The target was ribonuclease H from Campylobacterota.

Target sequence: MKNLTIYCDGACSGNPGRAGSGLALFYDEAKEPILIYGKYLESGTNNIAELNALLRALQIAYKNLDEYQNITIKTDSKYSLDSITKWAYNWERNGWKKKGGEIKNLELIKKSFNLYRHLKDRVSIEYVKGHAGVDGNELADEMARFAIRDRVVGWSRYNN

Starting minibinder: MLTAEQLFDRNFDYYLRRWFALEEARRRRGGRSSRRLDEAERELDREMKAFFARVRALEAREAQ

Predicted complex (target, then binder):
């Protein structure tokens, strides 16, 4: 039985401000995690960066479904977790509208929700407390900050 | 000059939209079986697996 654990995190300098996203992939048989970063935005939000990271985690999980029997995604963003695993069900039922106005980040939420529905019987998404010494979450956070530092727009693998 | 990550990123949405369209088509039929939808799902699954294999091959070359 092979496991894959994916930590994802977003960072933003200000709100709005420069934003970036990062991931740390822990394959069971690998000695070192694989680090991925990108999705730099000159003017984004923390929630956008967190959603970008979660969407990439879902895409990576899907790519690995046939080879890994247990895939877990870990995020410290309650907003991203609740948006995708709870609130989007009702929003879709109501034609992607909510009382009181527009759903923020709708396009990212729709894309992420559609992928999550396809994966939910095979992939779990779990909350982890941010800044609590969880090594994978700290690596993902560092990658998000590096995406901002280096202004990495496309997704890239961090080497070193 | 496409990396494995760029190849994956640029093409994955195409396959996901096709999967979503099949789910919607099946929903419109009320869950009734459909040979055409079953065949389309199998074909899409084969295409996605082939695409993932190409991405993995590129990842392996990049790790060298």
């Amino acid at each position: 039985m092979k496991n894959l654990t994916i930590y994802c995190d977003g960072a933003c300098s200000g709100n709005p401000g420069r934003a970036g996203s990062g991931l740390a992939l822990f394959y069971d048989e690998a000695k070192e995690p694989i680090l991925i970063y990108g999705k730099y935005l000159e003017s984004g939000t923390n929630n956008i960066a967190e959603l970008n990271a979660l969407l990439r985690a879902l895409q990576i999980a899907y790519k690995n479904l046939d080879e890994y029997q247990n895939i877990t995604i870990k995020t410290d963003s309650k907003y991203s977790l609740d948006s995708i695993t709870k609130w989007a069900y009702n929003w879709e039922r109501n034609g992607w509208k909510k009382k009181g106005g527009e759903i923020k980040n709708l396009e990212l939420i729709k894309k992420s929700f559609n992928l999550y529905r396809h994966l939910k019987d095979r992939v779990s998404i779990e909350y982890v407390k941010g800044h609590a010494g969880v090594d994978g979450n700290e690596l993902a956070d560092e990658m998000a900050r590096f995406a901002i530092r280096d202004r990495v727009v496309g997704w890239s693998r961090y080497n070193n | 000059m496409l990396t494995a990550e760029q190849l994956f990123d640029r093409n994955f949405d195409y396959y996901l939209r096709r999967w979503f369209a099949l789910e919607e088509a099946r929903r419109r039929r009320g869950g009734r079986s459909s040979r055409r939808l079953d065949e389309a799902e199998r074909e899409l699954d084969r295409e996605m697996k082939a695409f993932f294999a190409r991405v993995r091959a590129l990842e392996a070359r990049e790790a060298q």

All structures and effects described here were computed rather than measured, so they are plausible but untested predictions.

## Mutant 1: W19I

Trp19, in the binder's first helix, had no partners that could be assigned, because the starting design could not be placed reliably on the target. Changing it to isoleucine gave a better predicted binder, which became the reference for comparison. Ile19 rested against the target's Tyr62 and His118, suggesting that a compact hydrophobic side chain fitted beside these rings where the bulky indole did not.

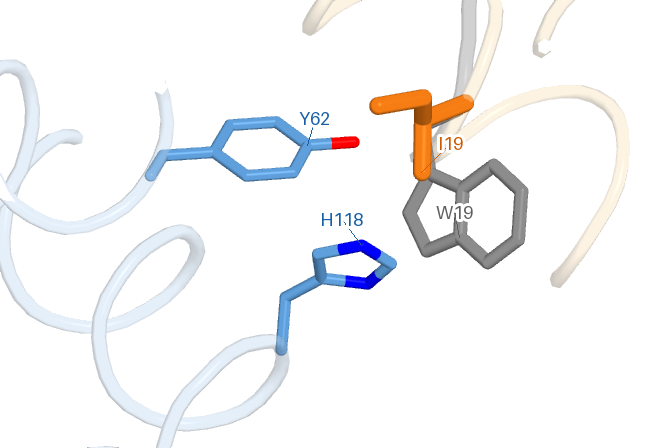
W19I beside target Tyr62 and His118, with the old side chain in gray, the new one in orange and target residues in blue. Each close-up shows one of several predicted models, with close polar atoms joined by dashes; a bond that most other predictions lack is treated as absent in the text.

## Mutant 2: D9E, D13Q, K49N

In the first helix, Asp9 lay against target Trp155 and Asp13 formed a salt bridge with target Lys111. In the second, Lys49 paired with target Asp66. Computed binding went down when all three were replaced, so the reference stayed. The binder shifted to another pose, with Glu9 and Gln13 only grazing target Tyr62, and Asn49 grazing target Glu107. Losing the charge pairs may have contributed, but no substitution was isolated.

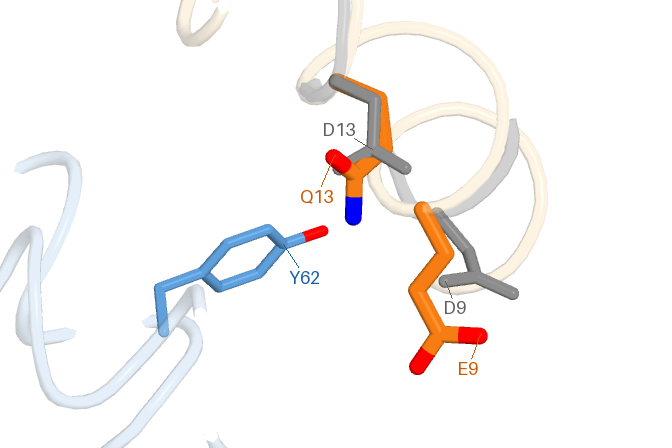
D9E and D13Q near target Tyr62, with the old binder laid onto the new pose.

## Mutant 3: F52E

Phe52, in the second helix, leaned on the target's Tyr62 and Lys63. Glutamate here was predicted to diminish binding and was not kept. The binder sat differently, leaving Glu52 in marginal contact with target Ser156 and Arg157. The ring had probably helped hold the earlier pose in a way that glutamate alone could not.

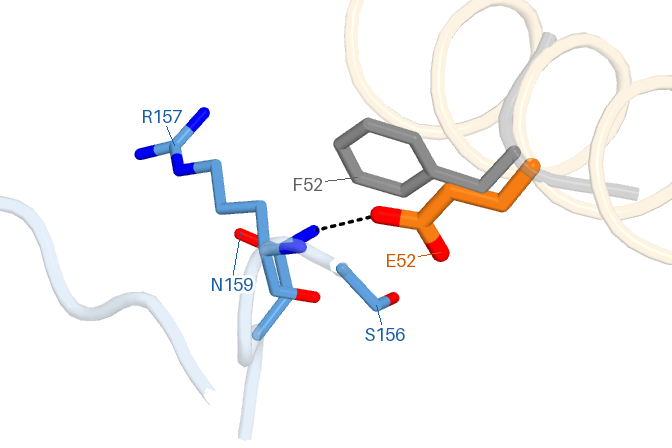
F52E near target Ser156, Arg157 and Asn159, with the old binder overlaid on the new pose.

## Mutant 4: E5H, F8Y, F12Y

These substitutions ran along one face of the first helix. Glu5 had paired with target Arg56 and touched Ile36, Trp155 and Ser156. Phe8 had covered the target's Arg56, Gln59, Ile60 and Lys63, and Phe12 its Gln59, Tyr62 and Leu115. The mutant was a far poorer predicted binder and was dropped. No dependable pose remained. The lost salt bridge or the cost of burying new hydroxyl groups could have been responsible.

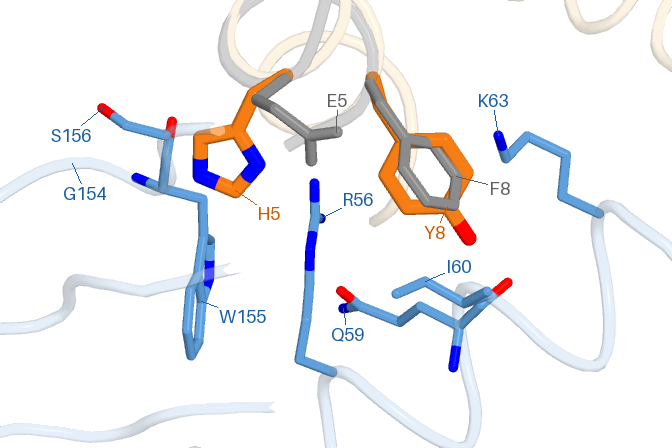
F8Y and E5H laid onto the earlier pose, among target residues including Arg56, Gln59, Ile60, Lys63 and Trp155.

## Mutant 5: D9Q

Binder Asp9, the neighbor of target Trp155, was now changed alone. Computed binding fell sharply, and the reference was retained. With Gln9, the binder had no well-defined position. The Trp155 contact hardly explained so large an effect, but the acid may also have complemented the nearby positive charge of target Arg56, which a neutral amide could not do.

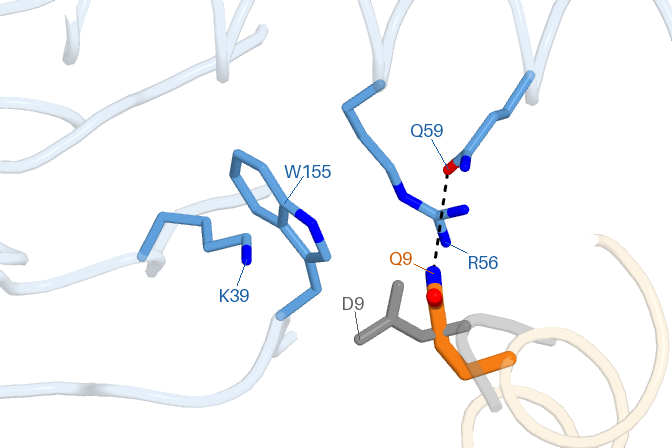
D9Q with target Lys39, Arg56, Gln59 and Trp155.

## Mutant 6: F8D, F20Q, F52D

Three binder phenylalanines became polar. Phe8 had covered the target patch from Arg56 to Lys63, Phe20 had touched target Asn114, and Phe52 had met target Tyr62 and Lys63. The combination was predicted to be tolerated, with no real gain, and was not carried forward.

Asp8 formed salt bridges with target Arg56 and Lys63, Asp52 also paired with Lys63, and Gln20 stayed on Asn114. Binder Ile19 reached target Leu115 and binder Arg27 paired with target Glu92, while the bridge from Asp13 to target Lys111 was lost. New charge pairs apparently offset the missing aromatic packing, so an acid at position 52 was acceptable in this company.

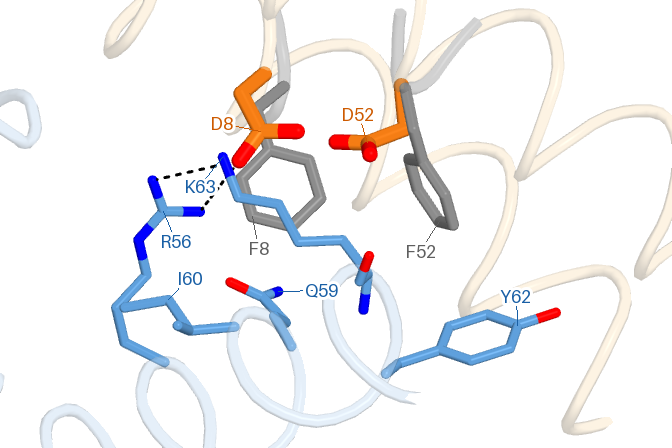
F8D and F52D with target Arg56, Gln59, Ile60, Tyr62 and Lys63.

## Mutant 7: D45E

Asp45, in the binder's second helix, had no lasting contact with the target. Lengthening it left computed binding about the same, and the reference stood. Glu45 found no partner either, which probably explained the result. Elsewhere, binder Phe20 touched target Leu115, and binder Arg27 approached the similarly charged target Arg117.

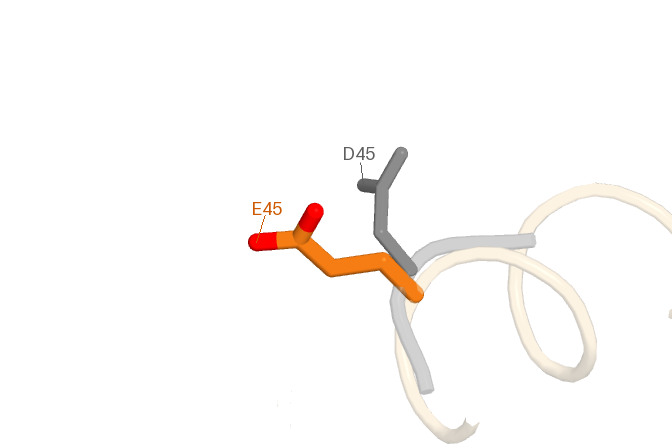
D45E, with no target residue close enough to be drawn.

## Mutant 8: F20T

Phe20, in the first helix, rested on target Asn114. Threonine was predicted to boost binding greatly, and this mutant became the reference. Thr20 kept the Asn114 contact while its neighbors gained others: binder Leu16 with target Leu55, Ile19 with target Leu115, and Glu23 with target Asn114. The small side chain probably let this whole stretch of helix settle closer.

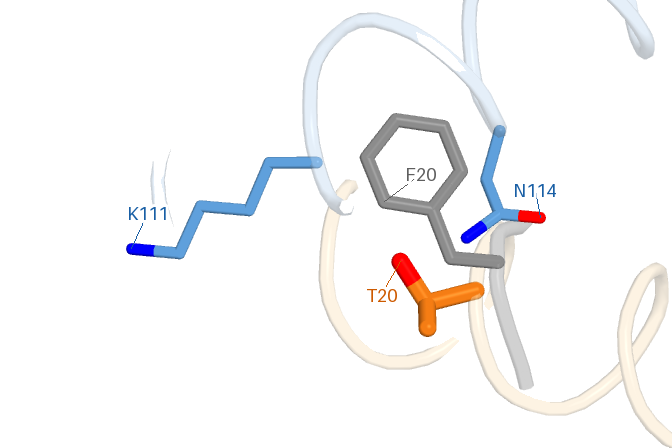
F20T near target Lys111 and Asn114, with the old binder laid onto the new pose.

## Mutant 9: R29G

Arg29, late in the binder's first helix, had no regular partner on the target. Glycine was predicted to be tolerated but brought no advantage, so it was not adopted. Gly29 also stayed clear of the target, suggesting that this side chain mattered little to the interface.

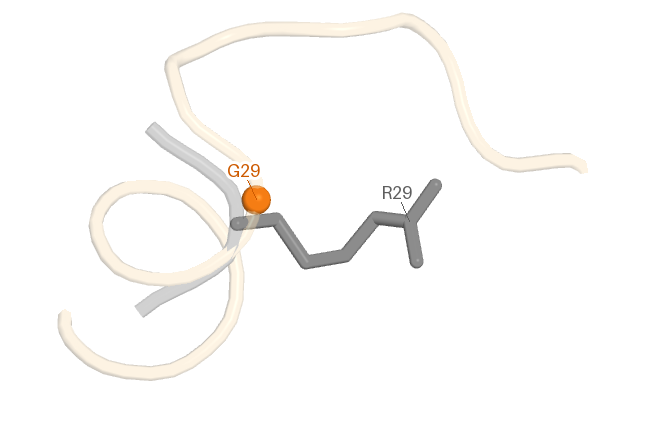
R29G, with no target residue near enough to show.

## Mutant 10: I19K

Binder Ile19 sat among the target's Tyr62, Leu115 and His118. Lysine made a poorer predicted binder, and isoleucine was kept. Lys19 still reached both rings but missed Leu115. Binder Leu16 left target Leu55, and Thr20 and Glu23 stopped packing against target Asn114. New contacts, including a hydrogen bond from Thr20 to Asn114, evidently did not compensate. A flexible, charged chain probably filled this hydrophobic site less well.

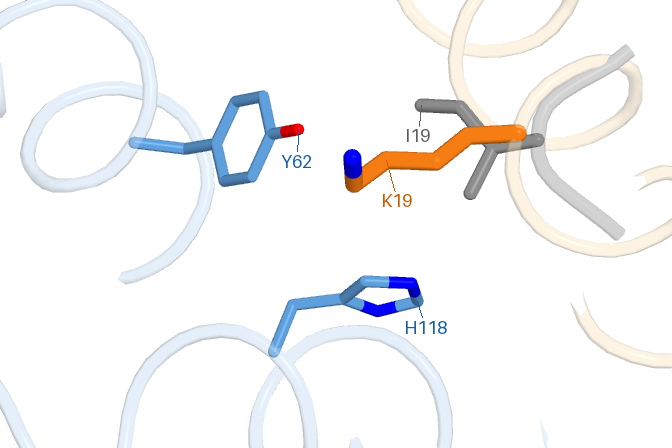
I19K beside target Tyr62 and His118, with the old binder overlaid on the new pose.

## Mutant 11: E23M

Binder Glu23 touched target Asn114 and hydrogen-bonded to target His118. With methionine, computed binding was essentially unchanged, and the reference remained. Met23 kept only Asn114. Among other shifts, binder Phe12 gained target Leu115, Ile19 traded target Tyr62 for Asn114, and Arg27 lost its bridge to target Glu92. Gains and losses seemed to cancel.

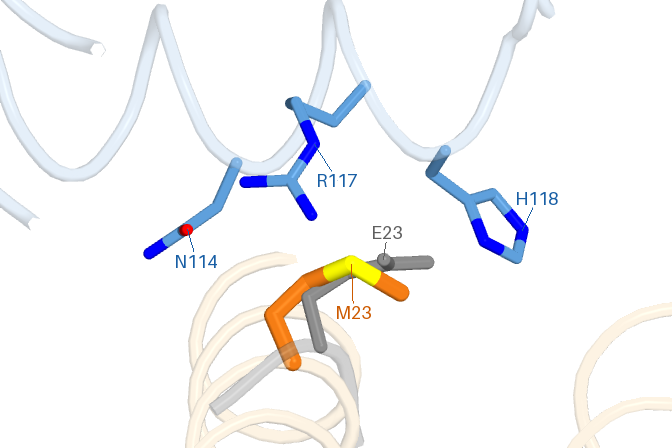
E23M with target Asn114, Arg117 and His118.

## Mutant 12: D13E, R17P, D45E

In the reference binder, Asp13 paired with target Lys111, Arg17 had no stable contact, and Asp45 by now hydrogen-bonded to target Tyr62. Together the substitutions were predicted to be advantageous, and all three entered the reference.

None of the new residues held a steady contact. Binder Glu41 also lost its packing against target His118, and binder Glu24 approached the like charge of target Glu92, so the contacts did not explain the gain. Proline can bend a helix and may have adjusted the fit, but it was not tested alone. D45E had been neutral in an earlier background.

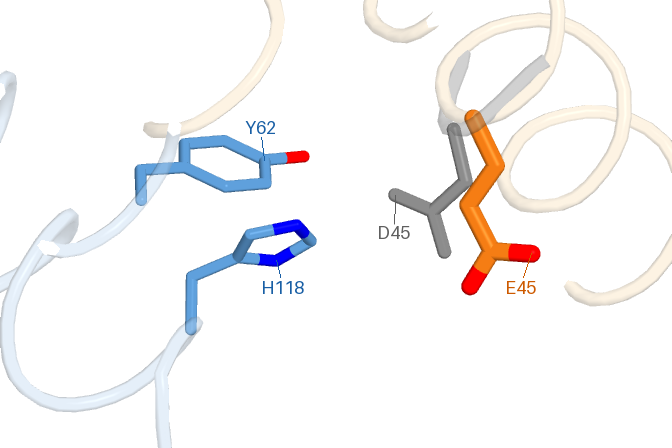
D45E with target Tyr62 and His118.

## Mutant 13: E5Q, E41L, V55L

Binder Glu5 held target Arg56 through a salt bridge and a backbone hydrogen bond. In the second helix, Glu41 skimmed target His118 and Lys120, and Val55 touched target Lys63. This set was predicted to be severely damaging and was discarded.

Gln5 still hydrogen-bonded to Arg56 but could not pair charges, Leu41 had no steady partner, and Leu55 stayed on Lys63. The packing that binder Leu16, Ile19 and Glu23 had gained with F20T disappeared. Neutralizing Glu5 was a plausible cause, though the leucines could also have disturbed the fit.

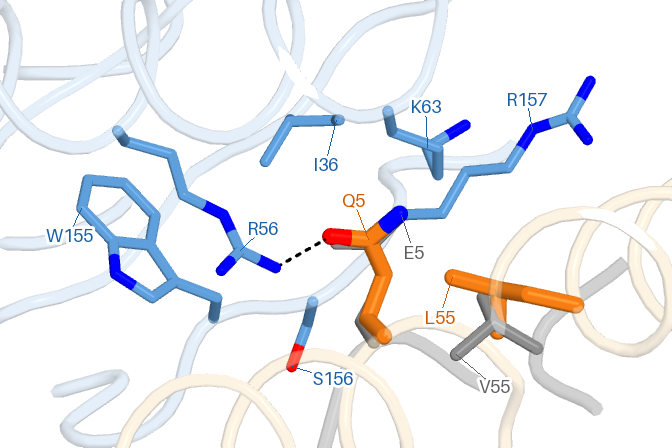
E5Q and V55L with target residues including Arg56, Lys63, Trp155 and Ser156.

## Mutant 14: I19S

Serine replaced binder Ile19, which contacted the target's Tyr62, Leu115 and His118. Computed binding dropped steeply, and the reference stayed. The mutant could not be placed with any certainty. Serine was probably too small and polar, which, alongside the tryptophan and lysine results, pointed to a site suited to medium-sized hydrophobic residues.

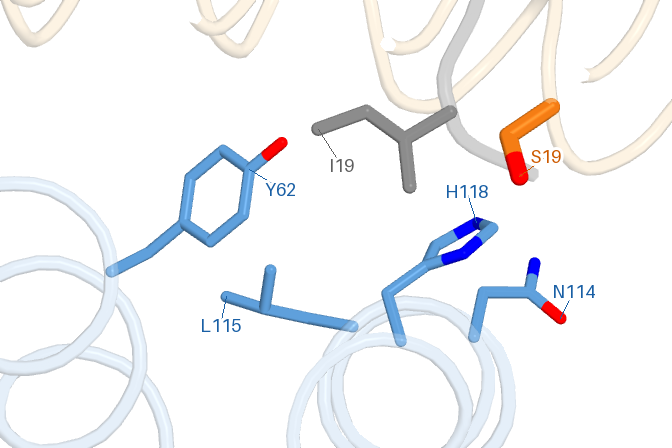
I19S with target Tyr62, Asn114, Leu115 and His118.

## Mutant 15: T20F

Binder Thr20, lying against target Asn114, reverted to phenylalanine. The result was a much poorer predicted binder, so threonine remained. Phe20 touched both Asn114 and target Leu115, but binder Leu16, Ile19 and Glu23 lost their packing with target Leu55, Leu115 and Asn114, respectively. This mirrored mutant 8 and supported the idea that the ring propped its neighbors away from the surface.

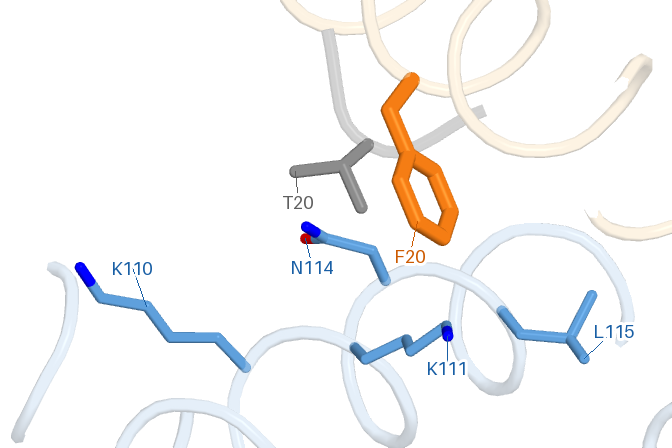
T20F with target Lys110, Lys111, Asn114 and Leu115.

## Mutant 16: T20F, E23S, E47R

Binder Thr20 and Glu23 shared target Asn114, Glu23 also bonded to target His118, and Glu47 in the second helix had no steady partner. Replacing all three was predicted to diminish binding strongly, and none was kept. Phe20 again met target Asn114 and Leu115 as Leu16 and Ile19 lost packing, and binder Asp9 left target Trp155. Neither Ser23 nor Arg47 engaged the target. Given mutant 15, T20F was probably enough to explain the decline.

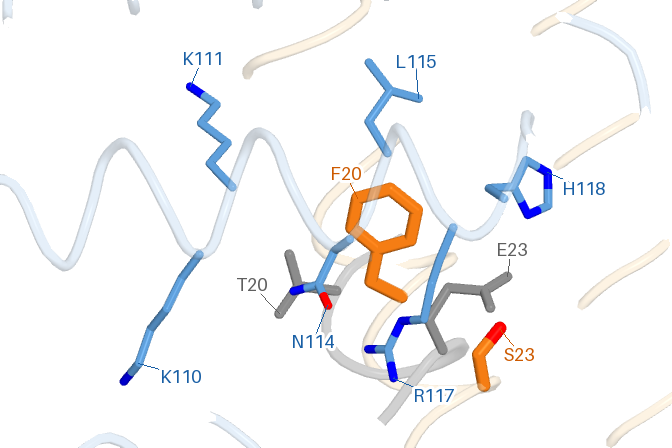
T20F and E23S with target residues including Asn114, Leu115, Arg117 and His118.

## Mutant 17: E5I, D9P, L16V

Binder Glu5 and Asp9 both formed salt bridges with target Arg56, while Leu16 nestled against target Leu55 and Leu115. Computed binding went down heavily, and the mutant was rejected. No reliable pose emerged. Removing both acids was a likely cause, although proline could have distorted the helix and valine may have been too short to replace leucine.

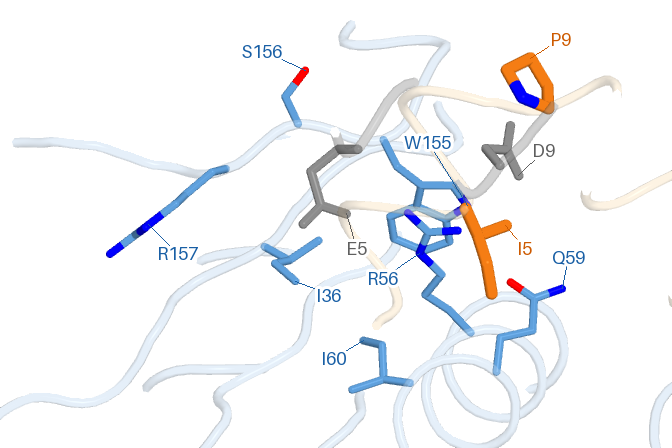
E5I and D9P laid onto the earlier pose, near target residues including Arg56, Trp155 and Ser156.

## What this target wants from a binder

The best design was mutant 12, a far better predicted binder than the start, with a confidently modelled interface. It carried D13E, R17P, W19I, F20T and D45E.

Final sequence: MLTAEQLFDRNFEYYLPRITALEEARRRRGGRSSRRLDEAERELEREMKAFFARVRALEAREAQ

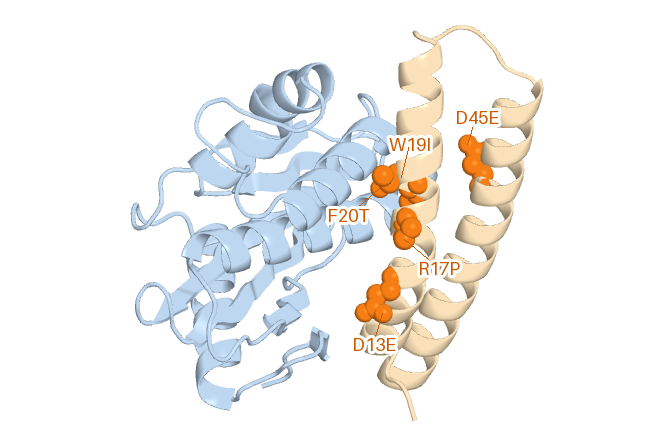
The whole final complex, with the target in pale blue, the binder in pale orange and side chains that differ from the start as orange spheres.

The predictions favored an interface carried mainly by the first helix. At its center, hydrophobic Phe12, Leu16 and Ile19 covered the target surface formed by Leu55, Tyr62, Leu115 and His118. Position 19 did best with a medium-sized aliphatic side chain, and position 20 with a small one, threonine, against target Asn114. Near the start of the helix, the predictions favored acids at positions 5 and 9 facing target Arg56, with the cleaner evidence for Asp9.

Binder Phe8 and Phe52 packed around target Lys63, supported by Val55 and Glu59, although aspartates at 8 and 52 were tolerated in one combination. Positions 23, 29 and 45 accepted the single substitutions tried. The changes to avoid, by these predictions, were a bulky aromatic at 19 or 20, a small polar or charged residue at 19, a lone glutamate substitution at 52, and loss of the negative charge beside target Arg56.